# A minibinder for a Parcubacteria response regulator

Target, a two-component system response regulator from the Parcubacteria group: MKVLVIDEDKFVINIYESEFHQQNIEVVAAFDGDDGWEKVKAEKPDLIIMELILFKINGFDLIKKIKNDKKLKNIPIVVCSSLNQQDDIDESMKLGALKYFSKQTYSLKQVTKEVLDILISLM

Starting binder, 86 residues: GVERLARRIKKLRKGIPRKERLDVQFELFSILRAMRDEGVIDLDEYDEFYSLVNILAQPGAVISPEQRKLLRKMLRVIREFLRRRA

In silico complex, binder last:
């Protein structure tokens, strides 16, 4: 199983790589919105973990692009973001995110556990 | 500059359209990340400052005297950081 993580913060990427490696899950990293878009197309991951604060293509526009693509729209998108305002949460969910986690209330380890449950349900 | 950023933060607290709010938050978080990566602030300071940015982004949020002190500290550190890069 393959998870694409889209986040400019190298500390975030490193934590996910460590956590998912322990579960034999491959992590593909993307460091901005353009990189994220190219890698979702190239890698066709089983799930995407995405920040909304992204350069090039912001996270809202990236969710929209993925969900409007016939080949990619069924890939689950989990948002894990520094943004925690309700209207940002609501917009991301309306655009097609499966779940939203605020970095202020959830540790990346907790998010990993939730993502593992989702991946198991896809089997 | 920091003067423009301070004005944008003041507008942020009063409530502004989402697109404009996100532009301010993107800029602030980008600056905070750069300061952390360069060692200007440690991980605890980084966490405190980004939490404060989210609080400031909520219209009408009441900020404590402690949060006001933290805001002044954040702006002072950002001012010095941006001055060195000018």
């Amino acid at each position: 199983m393959k998870v694409l993580v889209i986040d400019e913060d190298k500390f975030v990427i490193n934590i996910y790589e460590s956590e998912f490696h322990q579960q034999n899950i491959e992590v593909v990293a993307a460091f901005d919105g353009d990189d994220g878009w190219e890698k979702v197309k190239a890698e066709k991951p089983d799930l995407i973990i995405m920040e909304l604060i992204l350069f090039k293509i912001n996270g809202f526009d990236l969710i929209k692009k993925i969900k409007n693509d016939k080949k990619l729209k069924n890939i689950p998108i989990v948002v894990c973001s520094s943004l925690n305002q309700q209207d940002d949460i609501d917009e991301s969910m309306k655009l097609g995110a499966l779940k939203y986690f605020s970095k202020q209330t959830y540790s990346l380890k907790q998010v990993t556990k939730e993502v593992l449950d989702i991946l198991i349900s896809l089997m | 500059g920091v003067e423009r950023l301070a004005r944008r933060i003041k507008k942020l607290r009063k409530g502004i359209p989402r697109k404009e709010r996100l532009d301010v938050q993107f800029e602030l978080f980008s600056i905070l990340r750069a300061m952390r990566d360069e060692g200007v602030i440690d991980l605890d300071e980084y966490d405190e400052f980004y939490s404060l940015v989210n609080i400031l982004a909520q219209p009408g949020a009441v900020i404590s005297p402690e949060q006001r002190k933290l805001l002044r500290k954040m702006l002072r550190v950002i001012r010095e950081f941006l001055r060195r890069r000018a």

The site on the target includes an acidic loop at Glu8 and Asp9 beside Phe11, a hydrophobic stretch from Ile53 to Phe55, Phe60, the Ser82 to Gln85 loop, the acidic helix residues Asp87, Asp88 and Glu91, and Gln104. The binder faces it with its second and third helices.

All structures and binding outcomes here are computed, not measured. Each mutant carries substitutions in the binder and is compared with the baseline, the best design up to that point.

## Helix 3 and the Asp9–Phe11 edge

What does p.Tyr46Arg/p.Pro59Leu do to the starting design?

The pair is predicted to be tolerated. In helix 3, Tyr46 only grazes target Asp9, whereas arginine forms a salt bridge with it. In the following loop, Leu59 gives up proline's faint contact with target Gln85. Binder Asn54 also loses its hydrogen bond to target Gln104, so losses may offset the new bridge. The baseline stays.

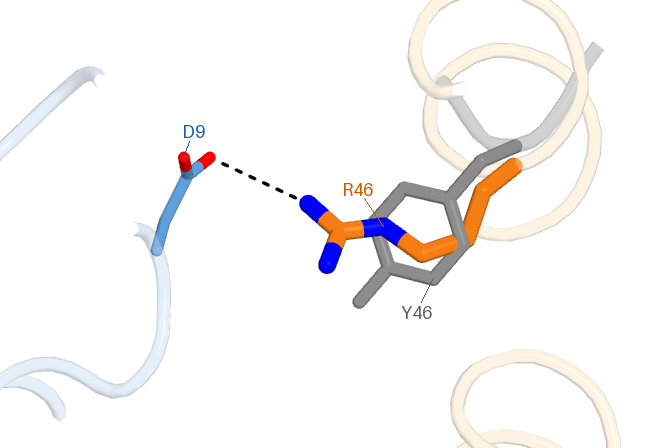
p.Tyr46Arg near target Asp9, with the old binder laid onto the new pose, the old side chain gray, the new one orange and target residues blue. Dashes in these pictures mark polar contacts in a single prediction; the discussion ignores those that don't recur across predictions.

How does p.Leu43Phe, also in helix 3, fare?

It is predicted to be advantageous. Leu43 has no lasting contact with the target, but phenylalanine rests against target Phe11, probably because the larger ring can span the gap and cover a hydrophobic surface. Binder Tyr50 also gains a hydrogen bond to the backbone of target Lys103. Phe43 is carried forward.

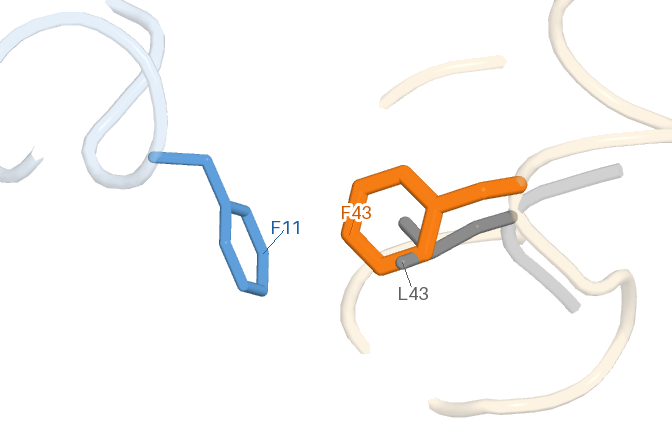
p.Leu43Phe beside target Phe11.

## The middle of the site, around Ile53 and Ser82

What follows from p.Phe26Tyr/p.Phe43Ile?

Predicted binding is essentially unchanged. In helix 2, Phe26 lies against target Ile53 and Asn58. Tyrosine keeps Ile53, reaches Phe55 and hydrogen-bonds to Glu8, while Ile43 loses the contact with target Phe11. A gain and a loss may cancel, though neither substitution is tested alone. The baseline is retained.

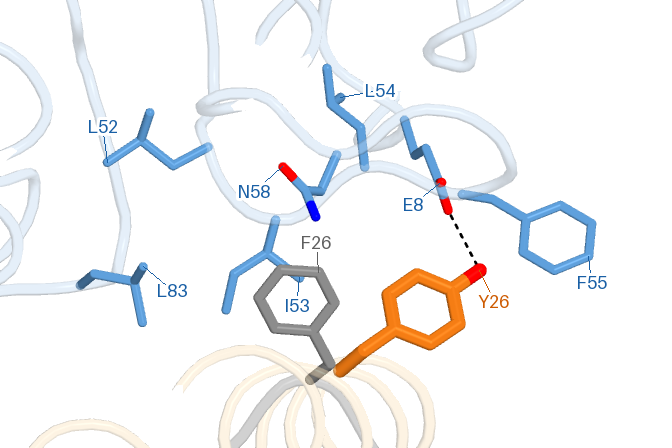
p.Phe26Tyr among target Glu8, Ile53, Phe55, Asn58 and their neighbours.

How does the binder respond to p.Phe29Leu/p.Tyr50Phe?

These substitutions are predicted to be harmless. Phe29 in helix 2 sits against target Ile53 and Ser82, which the smaller leucine hardly reaches. Without a hydroxyl, Phe50 in helix 3 drops the hydrogen bonds to the backbone of target Lys103 and Gln104, but still leans on Gln104 and also meets Ser82. The lost contacts appear dispensable, and the baseline stands.

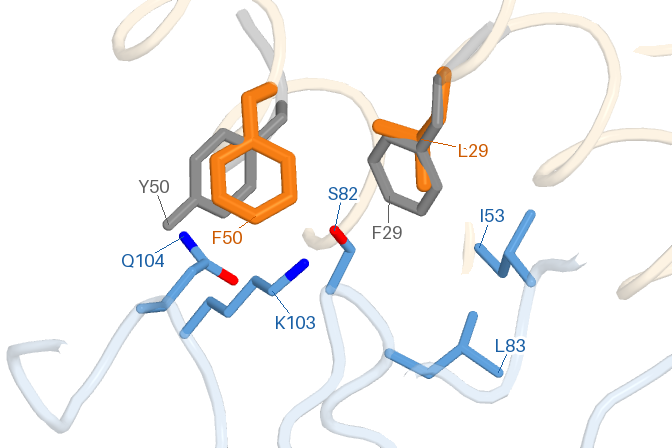
p.Tyr50Phe and p.Phe29Leu with target Ile53, Ser82, Leu83, Lys103 and Gln104.

What is the effect of p.Ser30Asn/p.Asn54His?

This mutant is a much poorer predicted binder and is set aside. Asn30 in helix 2 makes fuller contact with target Phe55 than serine does. His54 in helix 3 keeps asparagine's hydrogen bonds to the target's Ser82 backbone and Gln104, and adds another to Asn84. These contacts do not explain the drop. Binder Arg18 and Gln25 do lose touch with target Phe60 and Leu83, so the added bulk may disturb the wider fit.

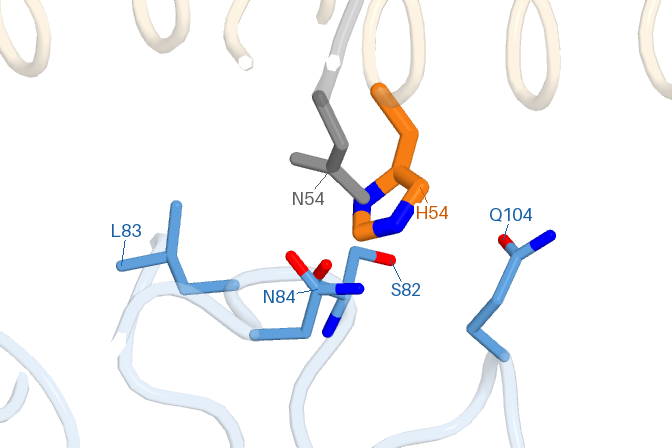
p.Asn54His with target Ser82, Leu83, Asn84 and Gln104.

Where does p.Phe26His/p.Gln58Asp stand against the baseline?

It comes out ahead in the prediction. Histidine keeps a flat ring against target Ile53, lies along Leu54 and Phe55, and adds a hydrogen bond to Glu8 that phenylalanine cannot make. A polar ring plausibly suits this border between hydrophobic and acidic surface, as tyrosine's similar contacts suggest. Loop residue 58 only brushes target Gln85 before and after, and binder Arg18 gains a salt bridge to target Asp87. The credit cannot be divided, and both substitutions join the baseline.

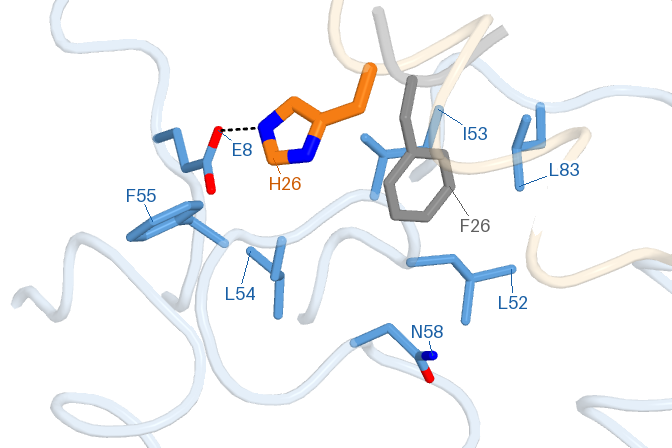
p.Phe26His with target Glu8, Ile53, Leu54, Phe55 and nearby residues.

## Gln85, Phe60 and the acidic helix

What happens with p.Arg21Lys in helix 2?

Predicted binding is reduced, so Arg21 stays. Arginine lies along target Gln85 and forms a salt bridge with Asp88. Lysine keeps that bridge and hydrogen-bonds to Gln85 instead, while binder Leu22 loses contact with target Leu83. Charge alone seems insufficient, and arginine's broad, flat tip may help seat this end of the helix.

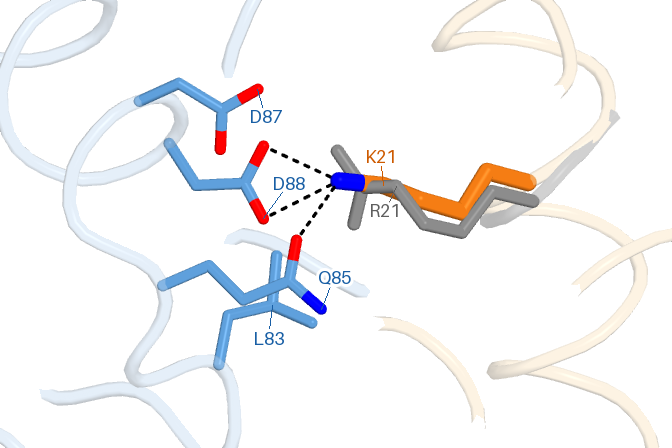
p.Arg21Lys with target Leu83, Gln85, Asp87 and Asp88.

How does p.Asp58Glu compare in the loop after helix 3?

It is predicted to be tolerated, with no clear gain. The longer glutamate settles against target Gln85, which aspartate scarcely touches. This peripheral contact seems to count for little, and Asp58 remains.

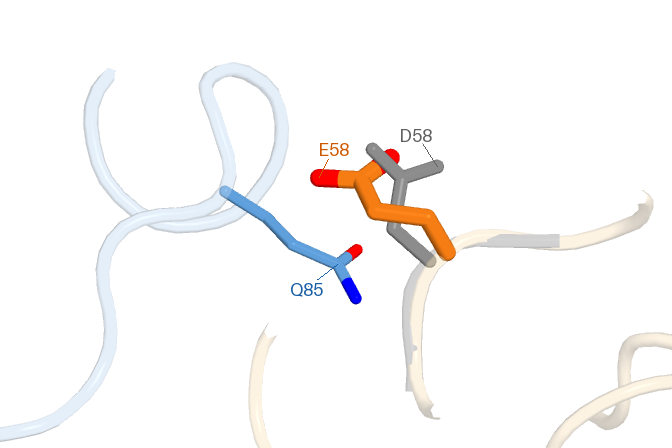
p.Asp58Glu next to target Gln85.

What does the prediction make of p.Arg18Phe/p.Phe43Arg?

The combination is predicted to be severely damaging. Arg18 in helix 2 forms salt bridges with target Asp87 and Asp88 and lies against Phe60 and Glu91. Phenylalanine retains only the Phe60 contact. Meanwhile, Arg43 hardly reaches target Phe11. Leaving the acidic patch without this positive partner is a likely cost, but either substitution could contribute, and neither is kept.

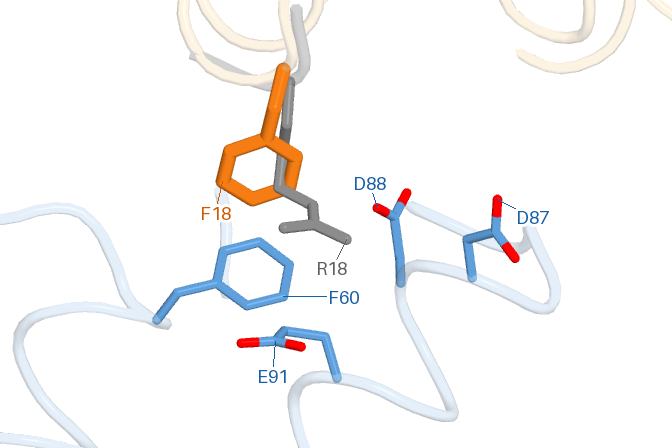
p.Arg18Phe with target Phe60, Asp87, Asp88 and Glu91.

What results from p.Arg21His?

The mutant falls far behind in the prediction and is dropped. Histidine, shorter and mostly uncharged, holds on to neither target Gln85 nor Asp88, and binder Arg18 loses its bridge to target Asp87. Together with the lysine result, this suggests that position 21 depends on reach and positive charge as well as arginine's shape.

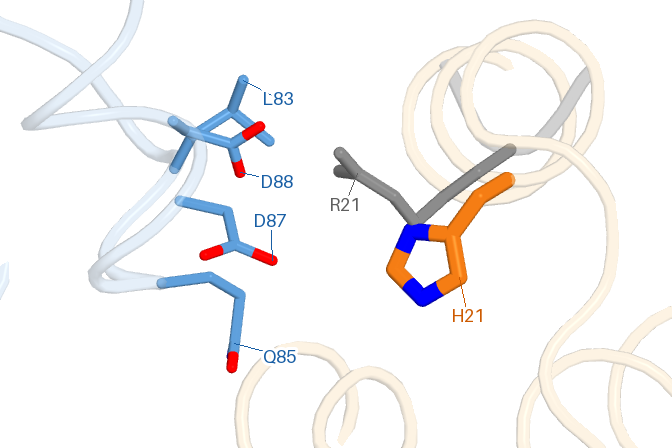
p.Arg21His with target Leu83, Gln85, Asp87 and Asp88.

How does p.Leu22Lys/p.Asn54Trp turn out?

It is predicted to be very harmful. In the baseline, Leu22 of helix 2 nestles against target Phe60 and Leu83, and Asn54 fits against the Ser82 backbone, Asn84 and Gln104. The mutant cannot be placed reliably on the target, so its contacts are unknown. A charge on a hydrophobic patch or a large ring in a small polar space could each be responsible. Neither is adopted.

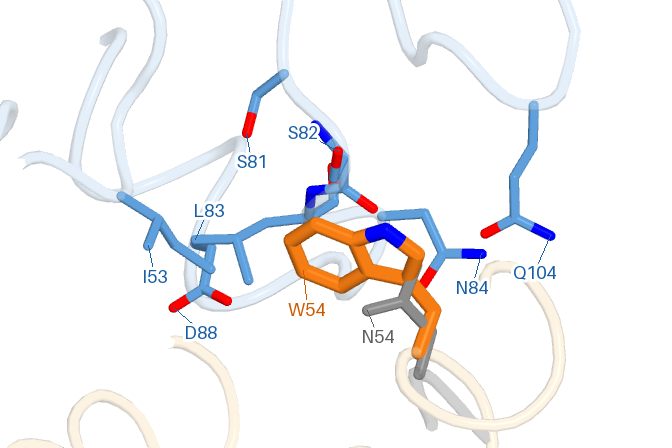
p.Asn54Trp, with the mutant laid onto the earlier design's pose, near target Ser82, Asn84, Gln104 and their neighbours.

## Helix 2 and the Asp9–Phe11 edge

What does p.Arg36Gln do?

Predicted binding is sharply reduced. Arg36 forms a salt bridge with target Asp9 and lies against Phe11, whereas the shorter, neutral glutamine makes no stable contact. Binder Phe43 also comes away from Phe11. Since this is the only substitution, the result suggests that arginine anchors this whole edge, and it stays.

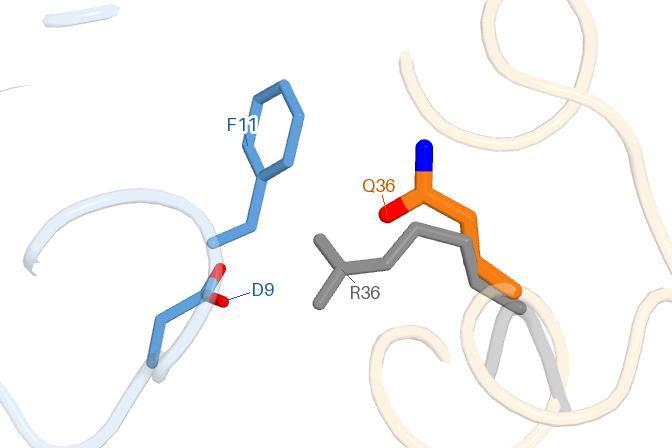
p.Arg36Gln near target Asp9 and Phe11.

What about p.Arg36Glu/p.Phe43Asn?

This is a far poorer predicted binder, and the baseline holds. Neither new side chain engages the target, so the Asp9 bridge from position 36 and the Phe11 contacts from both positions disappear. Glutamate may also be repelled by Asp9. Binder Arg33 shifts its salt bridge from target Glu8 to Asp9, apparently without making up the loss.

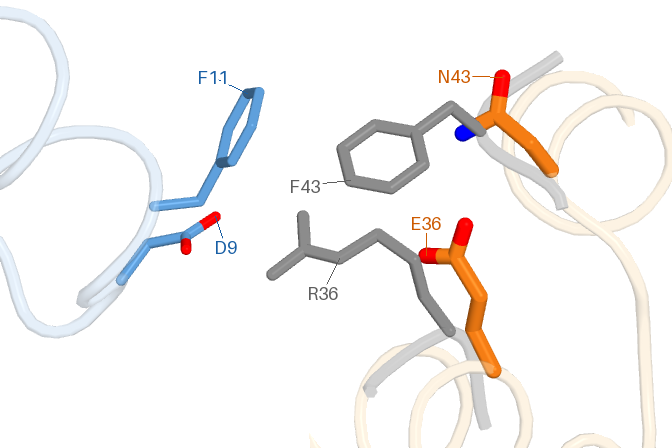
p.Arg36Glu and p.Phe43Asn near target Asp9 and Phe11.

## Helix 3 facing Ser82 and Gln104

How does p.Tyr50Glu/p.Ser51Ala affect the design?

Predicted binding is improved. Tyr50 lies against target Ser82 and Gln104 and hydrogen-bonds to the backbone of Lys103 and Gln104. Glutamate replaces all this with a hydrogen bond to Ser82. Ala51 cannot make serine's hydrogen bond to target Gln104, and binder Asn54 loses its own. The thinner contacts do not account for the gain, although both new residues favor helices and might steady helix 3. Both enter the baseline.

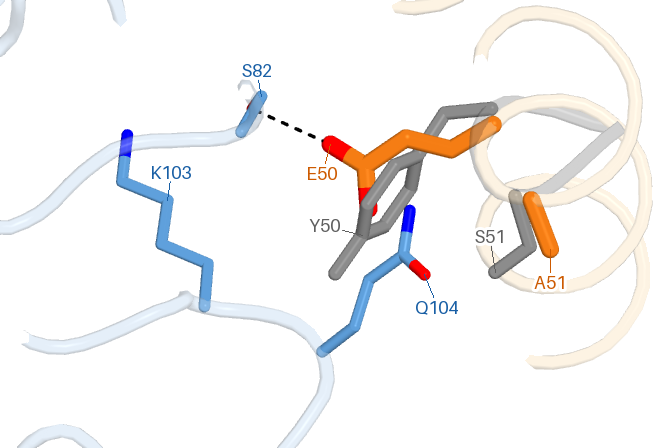
p.Tyr50Glu and p.Ser51Ala with target Ser82, Lys103 and Gln104.

What comes of p.Glu50Leu/p.Ala51Arg?

The pair is predicted to be harmless, but no better. Leucine loses the hydrogen bond to target Ser82. Arginine reaches well beyond alanine to lie along target Gln104 and hydrogen-bond to its backbone, and binder Asn54 regains its bond to that residue. These changes may balance, or this region may simply be permissive. The baseline is unchanged.

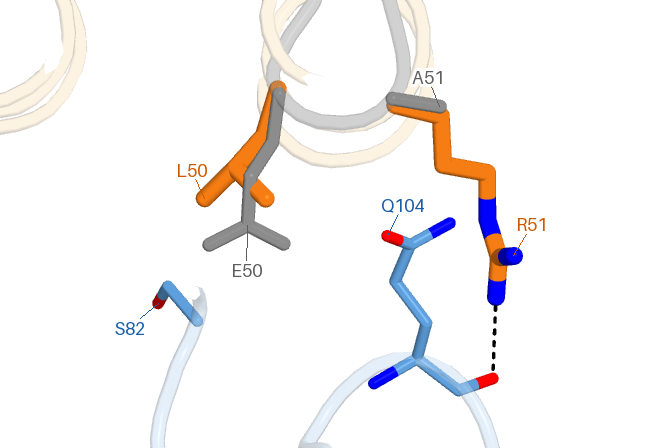
p.Glu50Leu and p.Ala51Arg with target Ser82 and Gln104.

How does p.Phe43His/p.Glu50Gln perform?

It is about level in the prediction and is not carried forward. Histidine rests on target Phe11 as phenylalanine does, and glutamine preserves the hydrogen bond to target Ser82. This suggests that another flat ring can serve at position 43 and that position 50 does not need a negative charge.

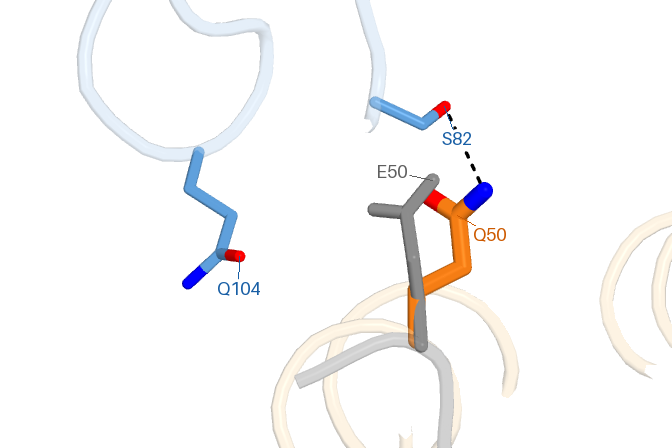
p.Glu50Gln with target Ser82 and Gln104.

What is the outcome of p.Arg36Leu/p.Glu50Asn?

Predicted binding is greatly reduced, and the mutant is discarded. Leucine cannot form the bridge to target Asp9, and binder Phe43 again parts from target Phe11. The shorter Asn50 loses target Ser82 and only skims Gln104. The resemblance to p.Arg36Gln points toward position 36, though Asn50 may add to the loss.

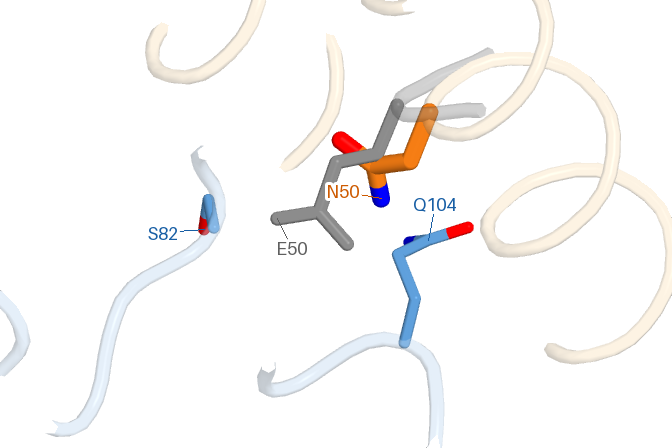
p.Glu50Asn with target Ser82 and Gln104.

How does p.Phe43Tyr/p.Glu50Gln measure up?

Both substitutions together are predicted to be tolerated. Tyrosine maintains the ring contact with target Phe11, and glutamine again hydrogen-bonds to target Ser82. Binder Arg18 loses contact with target Phe60 at no evident cost. With the main interactions conserved, the baseline stays.

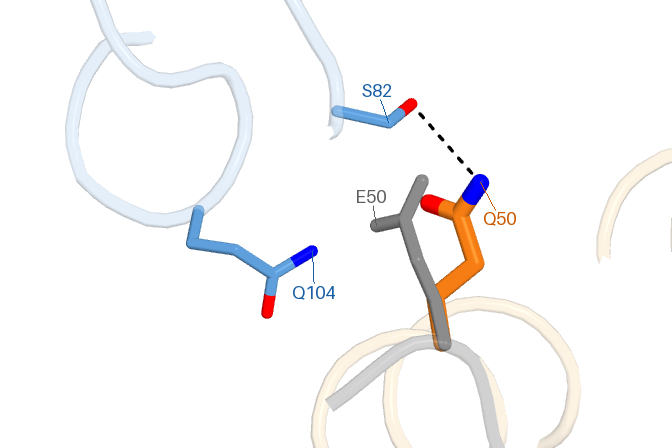
p.Glu50Gln near target Ser82 and Gln104.

## The complete interface

The best design carries p.Phe26His/p.Leu43Phe/p.Tyr50Glu/p.Ser51Ala/p.Gln58Asp. It is a far better predicted binder than the start, and its interface is modelled with confidence.

Its sequence: GVERLARRIKKLRKGIPRKERLDVQHELFSILRAMRDEGVIDFDEYDEFEALVNILADPGAVISPEQRKLLRKMLRVIREFLRRRA

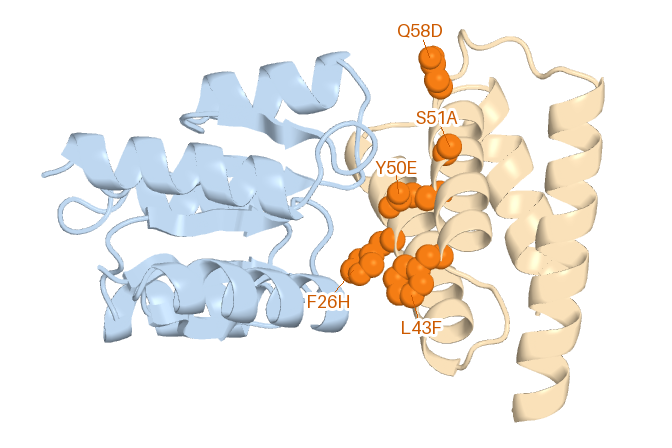
The whole final complex, with the target pale blue, the binder pale orange and side chains that differ from the start as orange spheres.

The predictions favor a binder that meets the target's acidic patches with arginines along helix 2. Arg36 pairs with target Asp9, and Arg21 with Asp87 and Asp88. These have the firmest support, since single substitutions at either position reduce predicted binding, even with lysine at 21. Arg18 also engages target Asp87 and Asp88 but is replaced only in a double mutant. Arg33, opposite target Glu8, is never varied.

Rings are favored in two places. At binder position 43, phenylalanine covers target Phe11, and histidine or tyrosine appears to serve as well. At position 26, a polar ring can lie along the target's Ile53 to Phe55 stretch while hydrogen-bonding to Glu8. On evidence from double mutants only, the predictions also favor hydrophobic Leu22 against target Phe60 and Leu83, and compact, polar Asn54 against the Ser82 backbone. Binder positions 29, 50, 51 and 58 allow more variety.

The changes to avoid are neutral or acidic replacements for the anchoring arginines and, less certainly, a charge at position 22 or bulk at 54. Extra contacts at the margins, such as those to target Gln85 and Gln104, do not by themselves ensure better predicted binding.